# Fitting a nanobody to an integron cassette protein

How does a binder cover a surface that is both greasy and charged? Our target, a putative bacterial integron gene cassette protein, presents helices and loops where tyrosines, isoleucines and a proline lie among carboxylates. Burying the nonpolar groups pays, but taking water away from the acids has a cost.

The structures and outcomes here are computed, and no affinity is measured. Each variant is built from, and compared with, the best design so far, the incumbent. Numbering runs sequentially along each chain, without an antibody scheme.

Target: MQNNDGIGLMNDTKWDELRIAMYEYPQTLMWRTKDIENGYISEWDAEWYYHFRPSLNSYKTIEWVEILIDDEQTKQEIIKILKKIHVPGEVEETIIRVYGYAKDKYVDYI

Starting nanobody: QVQLVESGGGLVQAGGSLRLSCAASGFTDRILNMHWYRQAPGKEREWVAAISWSLGLTHYADSVKGRFTISRDNAKNTVYLQMNSLKPEDTAVYYCNVRTLSPSRDLYEYWGQGTQVTVSA

The two are predicted to dock like this:
């Protein structure tokens, strides 16, 4: 669900492509999400396939997902994957963040 | 019935090379990634290398980087491990591991029987 707090930047297809790609990635990647409706930030989780989409509408509440990156090879490979999916986000030193919504700032594609 | 068949193991002198193969057959599932693991006598099984099936991305344990190369042949559903500059510490049973996604979206993991690699000084 898109709401008036921000502009929706992702669709279910792109979220699903991201989820499957992260699961297919041969190293375990930790993730956490921020909820657009209540601002809750989840704990770090490693289970992409069953937990990243735990219920109906779970993608619609994602303001952002952060992916924890702890080495340069992984970082570059994940950037390449995310560019191929064409997702809006930011690359930081130890985190890559993908935005489901733009709130009060411009978000460019990775 | 799903089968993983490893081959290519054997006895080789230090500094030599071997090429392992893992042929996958009987799969109706989407293959997600394939791995090589190894287990030396008295030690825990350790991860060696991995390849993502659709993306072709490869990862290696530090102990084998620069010496081992994982590759795939999609037409044959086969993964290879080219092992160069072999050392006695590479002696182990090498196992192929495959992870899949079924049409009903269940996840499965399969192991091969293993192939022995022995590297003599």
């Amino acid at each position: 669900m898109q709401n008036n707090d921000g502009i929706g930047l992702m669709n279910d297809t792109k979220w699903d492509e991201l989820r499957i790609a992260m699961y297919e990635y041969p190293q375990t990647l930790m993730w956490r999400t921020k909820d657009i409706e209540n601002g809750y930030i989840s704990e770090w989780d490693a289970e992409w396939y069953y937990h990243f989409r735990p219920s109906l509408n779970s993608y619609k509440t994602i303001e952002w997902v952060e992916i924890l990156i702890d080495d340069e090879q992984t970082k570059q490979e994940i950037i390449k994957i995310l560019k191929k999916i064409h997702v809006p986000g930011e690359v930081e030193e130890t985190i890559i963040r993908v935005y489901g919504y733009a709130k009060d700032k411009y978000v460019d594609y990775i | 019935q799903v089968q993983l068949v490893e081959s290519g193991g054997g006895l080789v002198q230090a500094g030599g090379s071997l090429r392992l193969s893992c042929a996958a057959s009987g799969f109706t599932d989407r293959i997600l990634n394939m791995h090589w693991y190894r287990q030396a006598p008295g030690k825990e099984r350790e991860w060696v290398a991995a390849i993502s099936w659709s993306l072709g991305l490869t990862h290696y344990a530090d102990s084998v980087k620069g010496r081992f190369t994982i590759s795939r042949d999609n037409a044959k559903n086969t993964v290879y491990l080219q092992m160069n500059s072999l050392k006695p510490e590479d002696t182990a049973v090498y196992y192929c591991n495959v992870r899949t996604l079924s049409p009903s979206r269940d996840l499965y993991e399969y192991w091969g029987q293993g192939t022995q690699v022995t590297v003599s000084a």

## 1. Positions 52, 54 and 107

We begin with alanine in place of Ser52, glutamine in place of Ser54 and alanine in place of Leu107, and the variant ranks worse. Originally, these CDR2 serines meet target Pro26 and Glu24 respectively, while the CDR3 leucine lies against target Tyr23, Tyr49 and Tyr50. The variant has no reliable pose, and we cannot apportion blame.

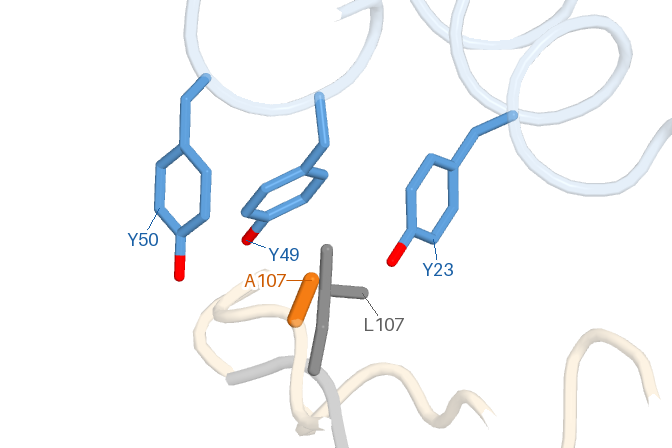
Alanine in place of Leu107 beside Tyr23, Tyr49 and Tyr50, with the old side chain gray, the new orange and target residues blue. These views use one predicted model apiece and draw its polar contacts as dashes; only those that persist from model to model count as bonds in the text.

## 2. Position 54

Glutamine in place of Ser54, alone, is expected to reduce affinity. Serine hydrogen-bonds to target Glu24 through both backbone and side chain. With glutamine the pose becomes uncertain; perhaps the longer amide cannot reproduce that geometry in this setting.

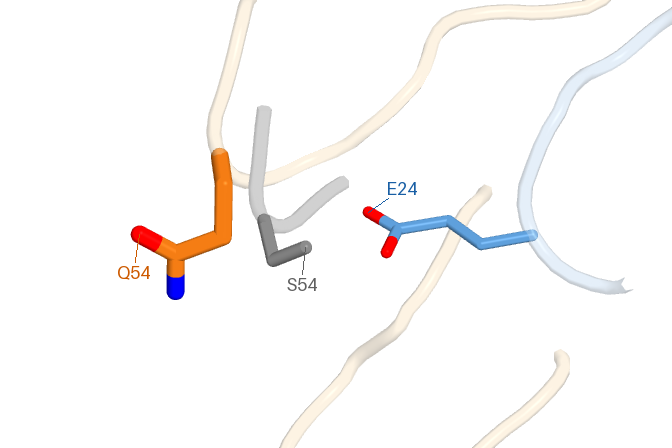
Glutamine in place of Ser54, near target Glu24.

## 3. Positions 53, 106 and 107

With asparagine in place of Trp53, phenylalanine in place of Asp106 and alanine in place of Leu107, the variant ranks better and becomes the incumbent. Tryptophan only grazes target Glu24, whereas the backbone of Asn53 hydrogen-bonds to it. Position 106 stays marginal. Ala107 keeps the tyrosine contacts and adds a backbone hydrogen bond to target Tyr50, and binder Leu55 gains packing on target Glu24 and Tyr25. The loops may sit closer, though no single substitution earns the credit.

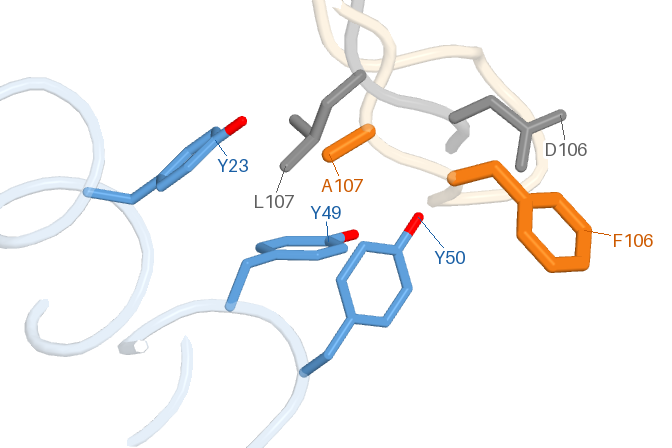
Alanine in place of Leu107 and phenylalanine in place of Asp106, with target Tyr23, Tyr49 and Tyr50.

## 4. Positions 33, 57 and 101

Glutamate in place of Asn33, with tyrosines in place of Leu57 and Leu101, ranks far worse. In the incumbent, Asn33 hydrogen-bonds to the target backbone at Tyr23 and Glu24. Leu57 covers target Tyr25, Pro26 and Glu77, and Leu101 covers Ile20 and Tyr49. No dependable complex emerges; an acid near Glu24 and crowding by the rings are both plausible causes.

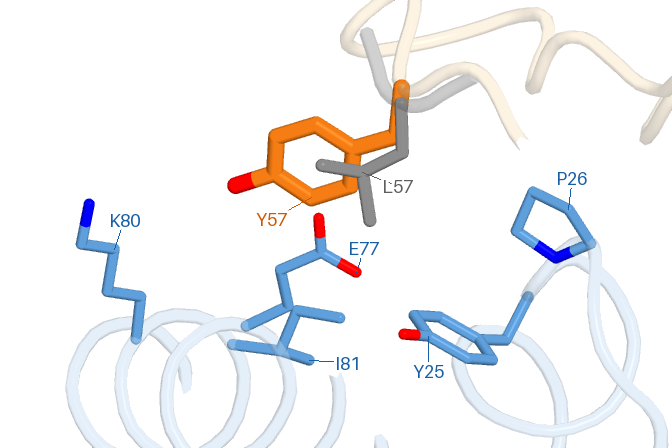
Tyrosine in place of Leu57, laid onto the earlier pose near target Tyr25, Pro26 and Glu77.

## 5. Positions 32, 33, 50 and 57

Tyrosine in place of Leu32, glutamine in place of Asn33, phenylalanine in place of Ala50 and arginine in place of Leu57 are together expected to reduce affinity sharply. The original residues line the target's stretch from Tyr23 to Pro26. Every replacement is larger, so crowding may explain why no convincing pose remains.

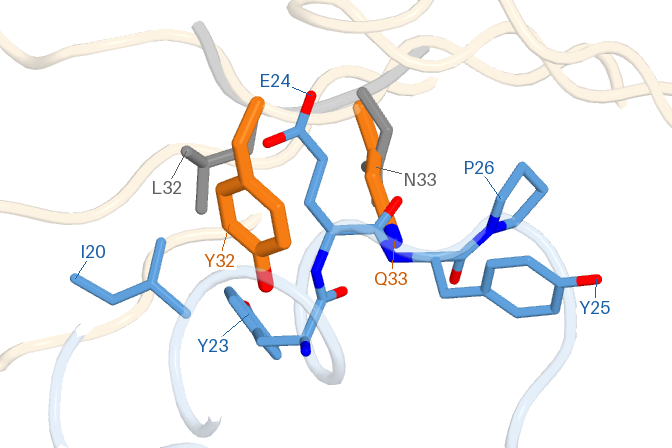
Glutamine in place of Asn33 and tyrosine in place of Leu32, laid onto the earlier pose near target Tyr23, Glu24 and Pro26.

## 6. Positions 33, 53, 54 and 58

Now take alanine in place of Asn33, isoleucine in place of Asn53, glutamine in place of Ser54 and serine in place of Thr58. This variant is expected to enhance affinity, and we carry it forward. Positions 33 and 53 lose their hydrogen bonds, and 58 stays peripheral. Gln54 keeps the backbone bond to target Glu24 and trades the side-chain bond for packing. Notice that this glutamine ranks worse in variant 2, so its neighbors probably matter.

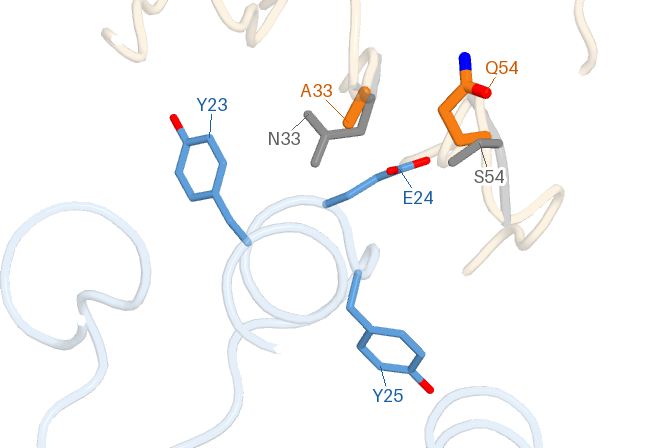
Glutamine in place of Ser54 and alanine in place of Asn33, with target Tyr23, Glu24 and Tyr25.

## 7. Position 50

Serine in place of Ala50 ranks worse. Both touch target Pro26, but binder Ser52 and Leu57 now lose that ring, and the hydrogen bond from Ser52 moves to the backbone of target Glu24. A hydroxyl seems to disturb this nonpolar contact.

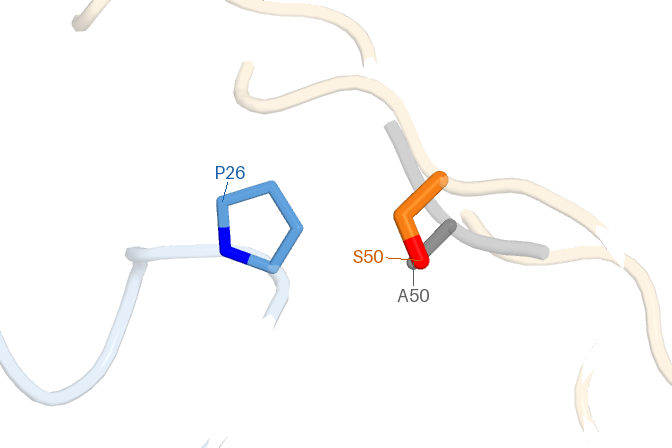
Serine in place of Ala50, beside target Pro26.

## 8. Position 52

Alanine in place of Ser52 ranks better, giving a new incumbent. It still packs against target Glu24 and Pro26, although the hydrogen bond to Glu24 goes, as do binder Leu57's contact with Pro26 and His59's packing on target Gln27. The contacts alone do not explain the gain; perhaps the hydroxyl costs more to bury than its bond repays.

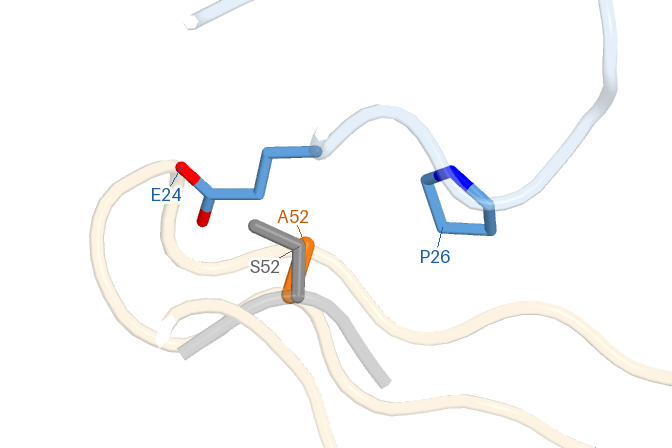
Alanine in place of Ser52, beside target Glu24 and Pro26.

## 9. Position 32

Tyrosine in place of Leu32 is expected to reduce affinity greatly. This CDR1 leucine nestles against target Ile20 and Tyr23. With tyrosine the binder finds no clear placement, suggesting the ring is too large here.

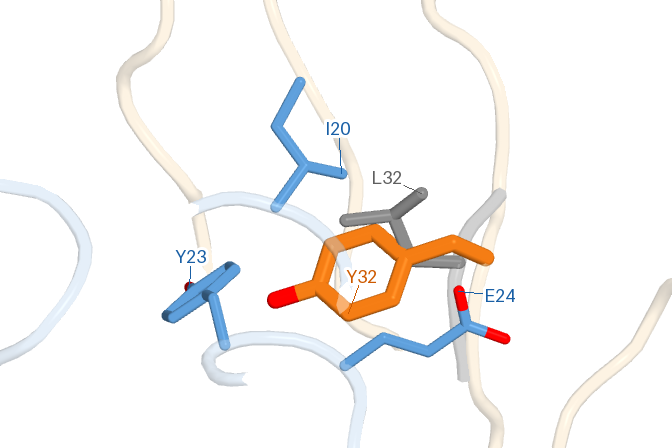
Tyrosine in place of Leu32, laid onto the earlier pose near target Ile20, Tyr23 and Glu24.

## 10. Positions 32, 99 and 108

Arginine in place of Leu32, isoleucine in place of Arg99 and leucine in place of Tyr108 rank far worse together, with no trustworthy pose. Arg99 and Tyr108 only brush target Tyr23, though they may support CDR3. Putting a charge into Leu32's nonpolar niche is a likely cause, but is not isolated.

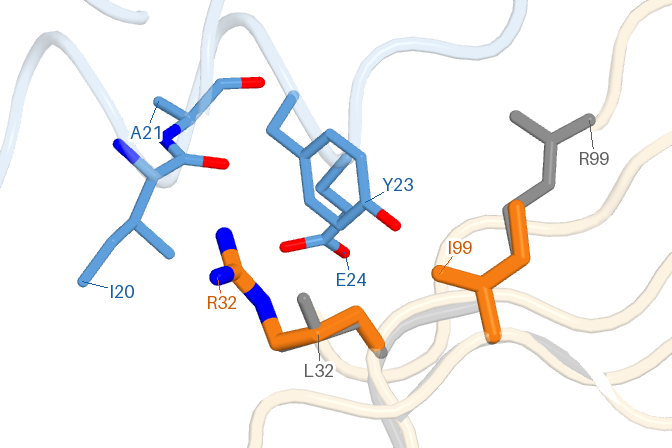
Arginine in place of Leu32 and isoleucine in place of Arg99, laid onto the earlier pose near target Ile20, Tyr23 and Glu24.

## 11. Positions 52, 55, 106 and 107

Next come histidine in place of Ala52, arginine in place of Leu55, isoleucine in place of Phe106 and leucine in place of Ala107. The variant ranks far worse, and its pose is unresolved. In the incumbent, Leu55 packs among target Ala21, Glu24, Tyr25 and Ile81, both alanines fit against the target, and Phe106 hardly participates. Added bulk or charge could disrupt those fits.

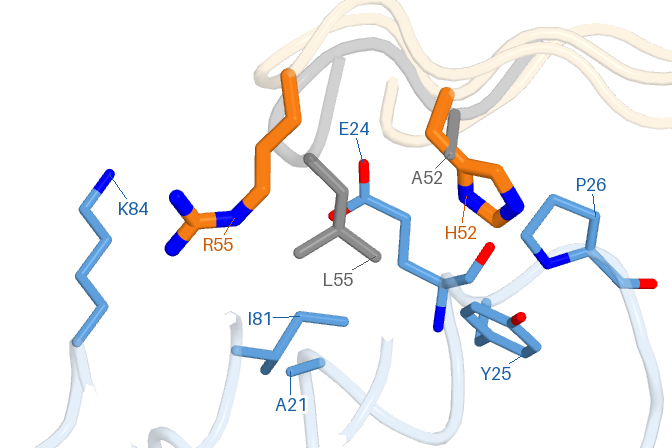
Arginine in place of Leu55 and histidine in place of Ala52, laid onto the earlier pose near target Glu24, Tyr25, Pro26 and Ile81.

## 12. Positions 30, 52 and 55

Threonine in place of Arg30, serine in place of Ala52 and methionine in place of Leu55 are expected to reduce affinity. Position 30 loses a faint contact with target Ile20, while 52 and 55 keep their partners. Binder Leu57 and His59 even regain the packing lost in variant 8. That comparison points to the serine, though the others may contribute.

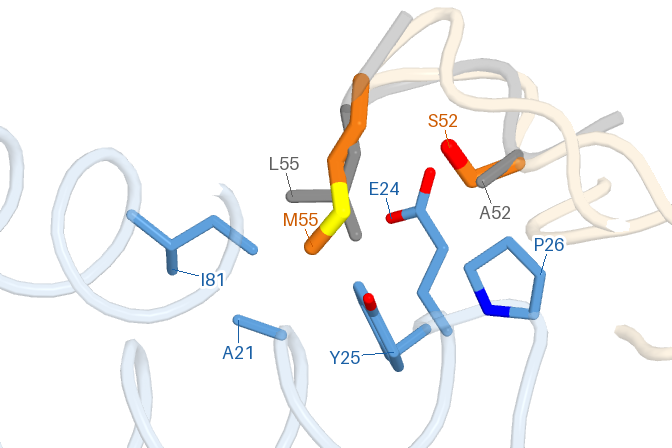
Methionine in place of Leu55 and serine in place of Ala52, with target Ala21, Glu24, Tyr25, Pro26 and Ile81.

## 13. Position 105

Valine in place of Arg105 leaves the ranking about level, and arginine stays. The salt bridge to target Asp16 disappears, but so does proximity to target Arg19 and Arg53, while the backbone bond to target Tyr49 survives. Attraction and repulsion may roughly cancel.

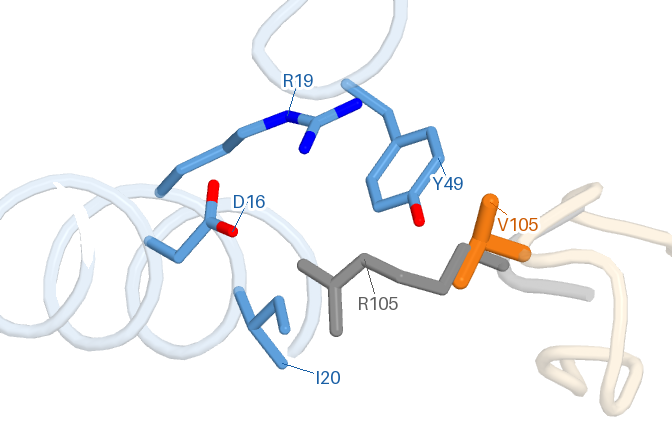
Valine in place of Arg105, with target Asp16, Arg19, Ile20 and Tyr49.

## 14. Position 58

Isoleucine in place of Ser58 is expected to enhance affinity and joins the incumbent. Neither residue touches the target consistently, so contacts offer no explanation. A β-branched side chain might steady the strand beside CDR2.

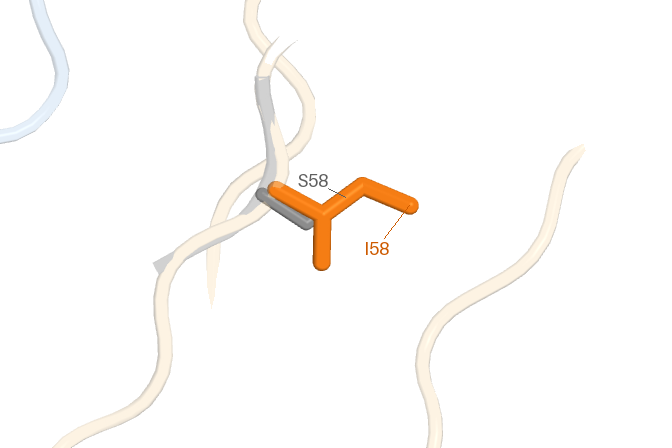
Isoleucine in place of Ser58, with no target residue close enough to draw.

## 15. Position 103

With arginine in place of Pro103, predicted affinity is essentially unchanged, and we keep proline. Neither makes lasting contact with the target, which may explain the tolerance in this part of CDR3.

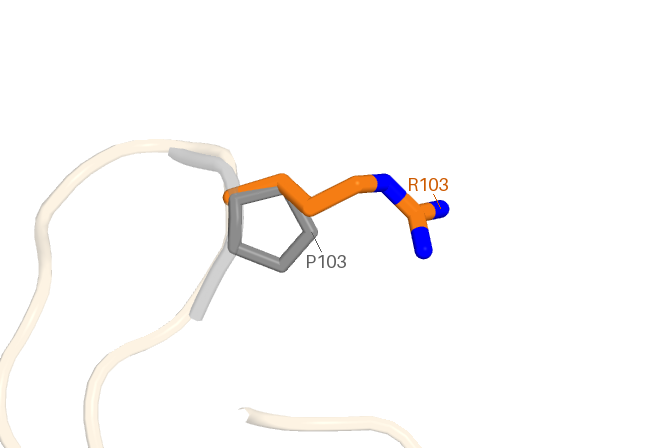
Arginine in place of Pro103, with no target residue close enough to draw.

## 16. Position 55

Proline in place of Leu55 ranks far worse and yields no credible pose. Leucine supplies both packing and a backbone hydrogen bond to target Glu24. Proline has less reach, lacks an amide hydrogen and constrains the loop, so it probably compromises both.

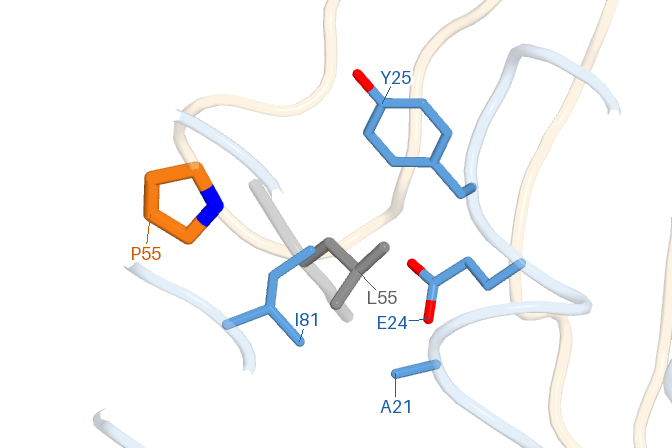
Proline in place of Leu55, laid onto the earlier pose near target Ala21, Glu24, Tyr25 and Ile81.

## What this target wants

Variant 14 is the overall best, ranking far better than the start, with a confidently predicted interface. It carries forward Ala33, Ala52, Ile53, Gln54, Ile58, Phe106 and Ala107.

Final nanobody: QVQLVESGGGLVQAGGSLRLSCAASGFTDRILAMHWYRQAPGKEREWVAAIAIQLGLIHYADSVKGRFTISRDNAKNTVYLQMNSLKPEDTAVYYCNVRTLSPSRFAYEYWGQGTQVTVSA

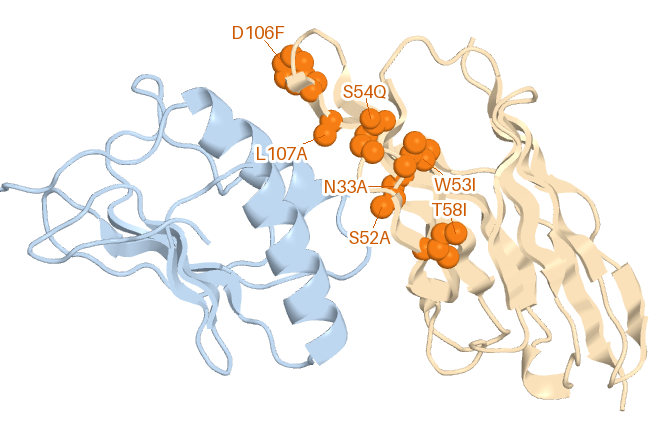
The final complex, with the target pale blue, the binder pale orange and side chains that differ from the start as orange spheres.

The predictions favor a CDR2 whose backbone, at positions 53 to 55, hydrogen-bonds to target Glu24, with small nonpolar side chains at 50 and 52 against target Pro26. They favor leucine at 32 against target Tyr23, and at 55 among target Ala21, Tyr25 and Ile81.

Around this core, the preferred binder keeps Leu57 on target Tyr25, His59 hydrogen-bonded to target Gln27 and Glu77, and framework Trp47 against Gln27. In CDR3, Leu101 covers target Ile20 and Tyr49, while Ala107 meets the tyrosine cluster and bonds to Tyr50 through its backbone. Isoleucine is favored at 58 despite its lack of contact, and the salt bridge from 105 appears dispensable.

What the predictions disfavor is a hydroxyl at 50 or 52, tyrosine at 32, proline at 55, and combinations that push bulk or charge into the closely packed positions.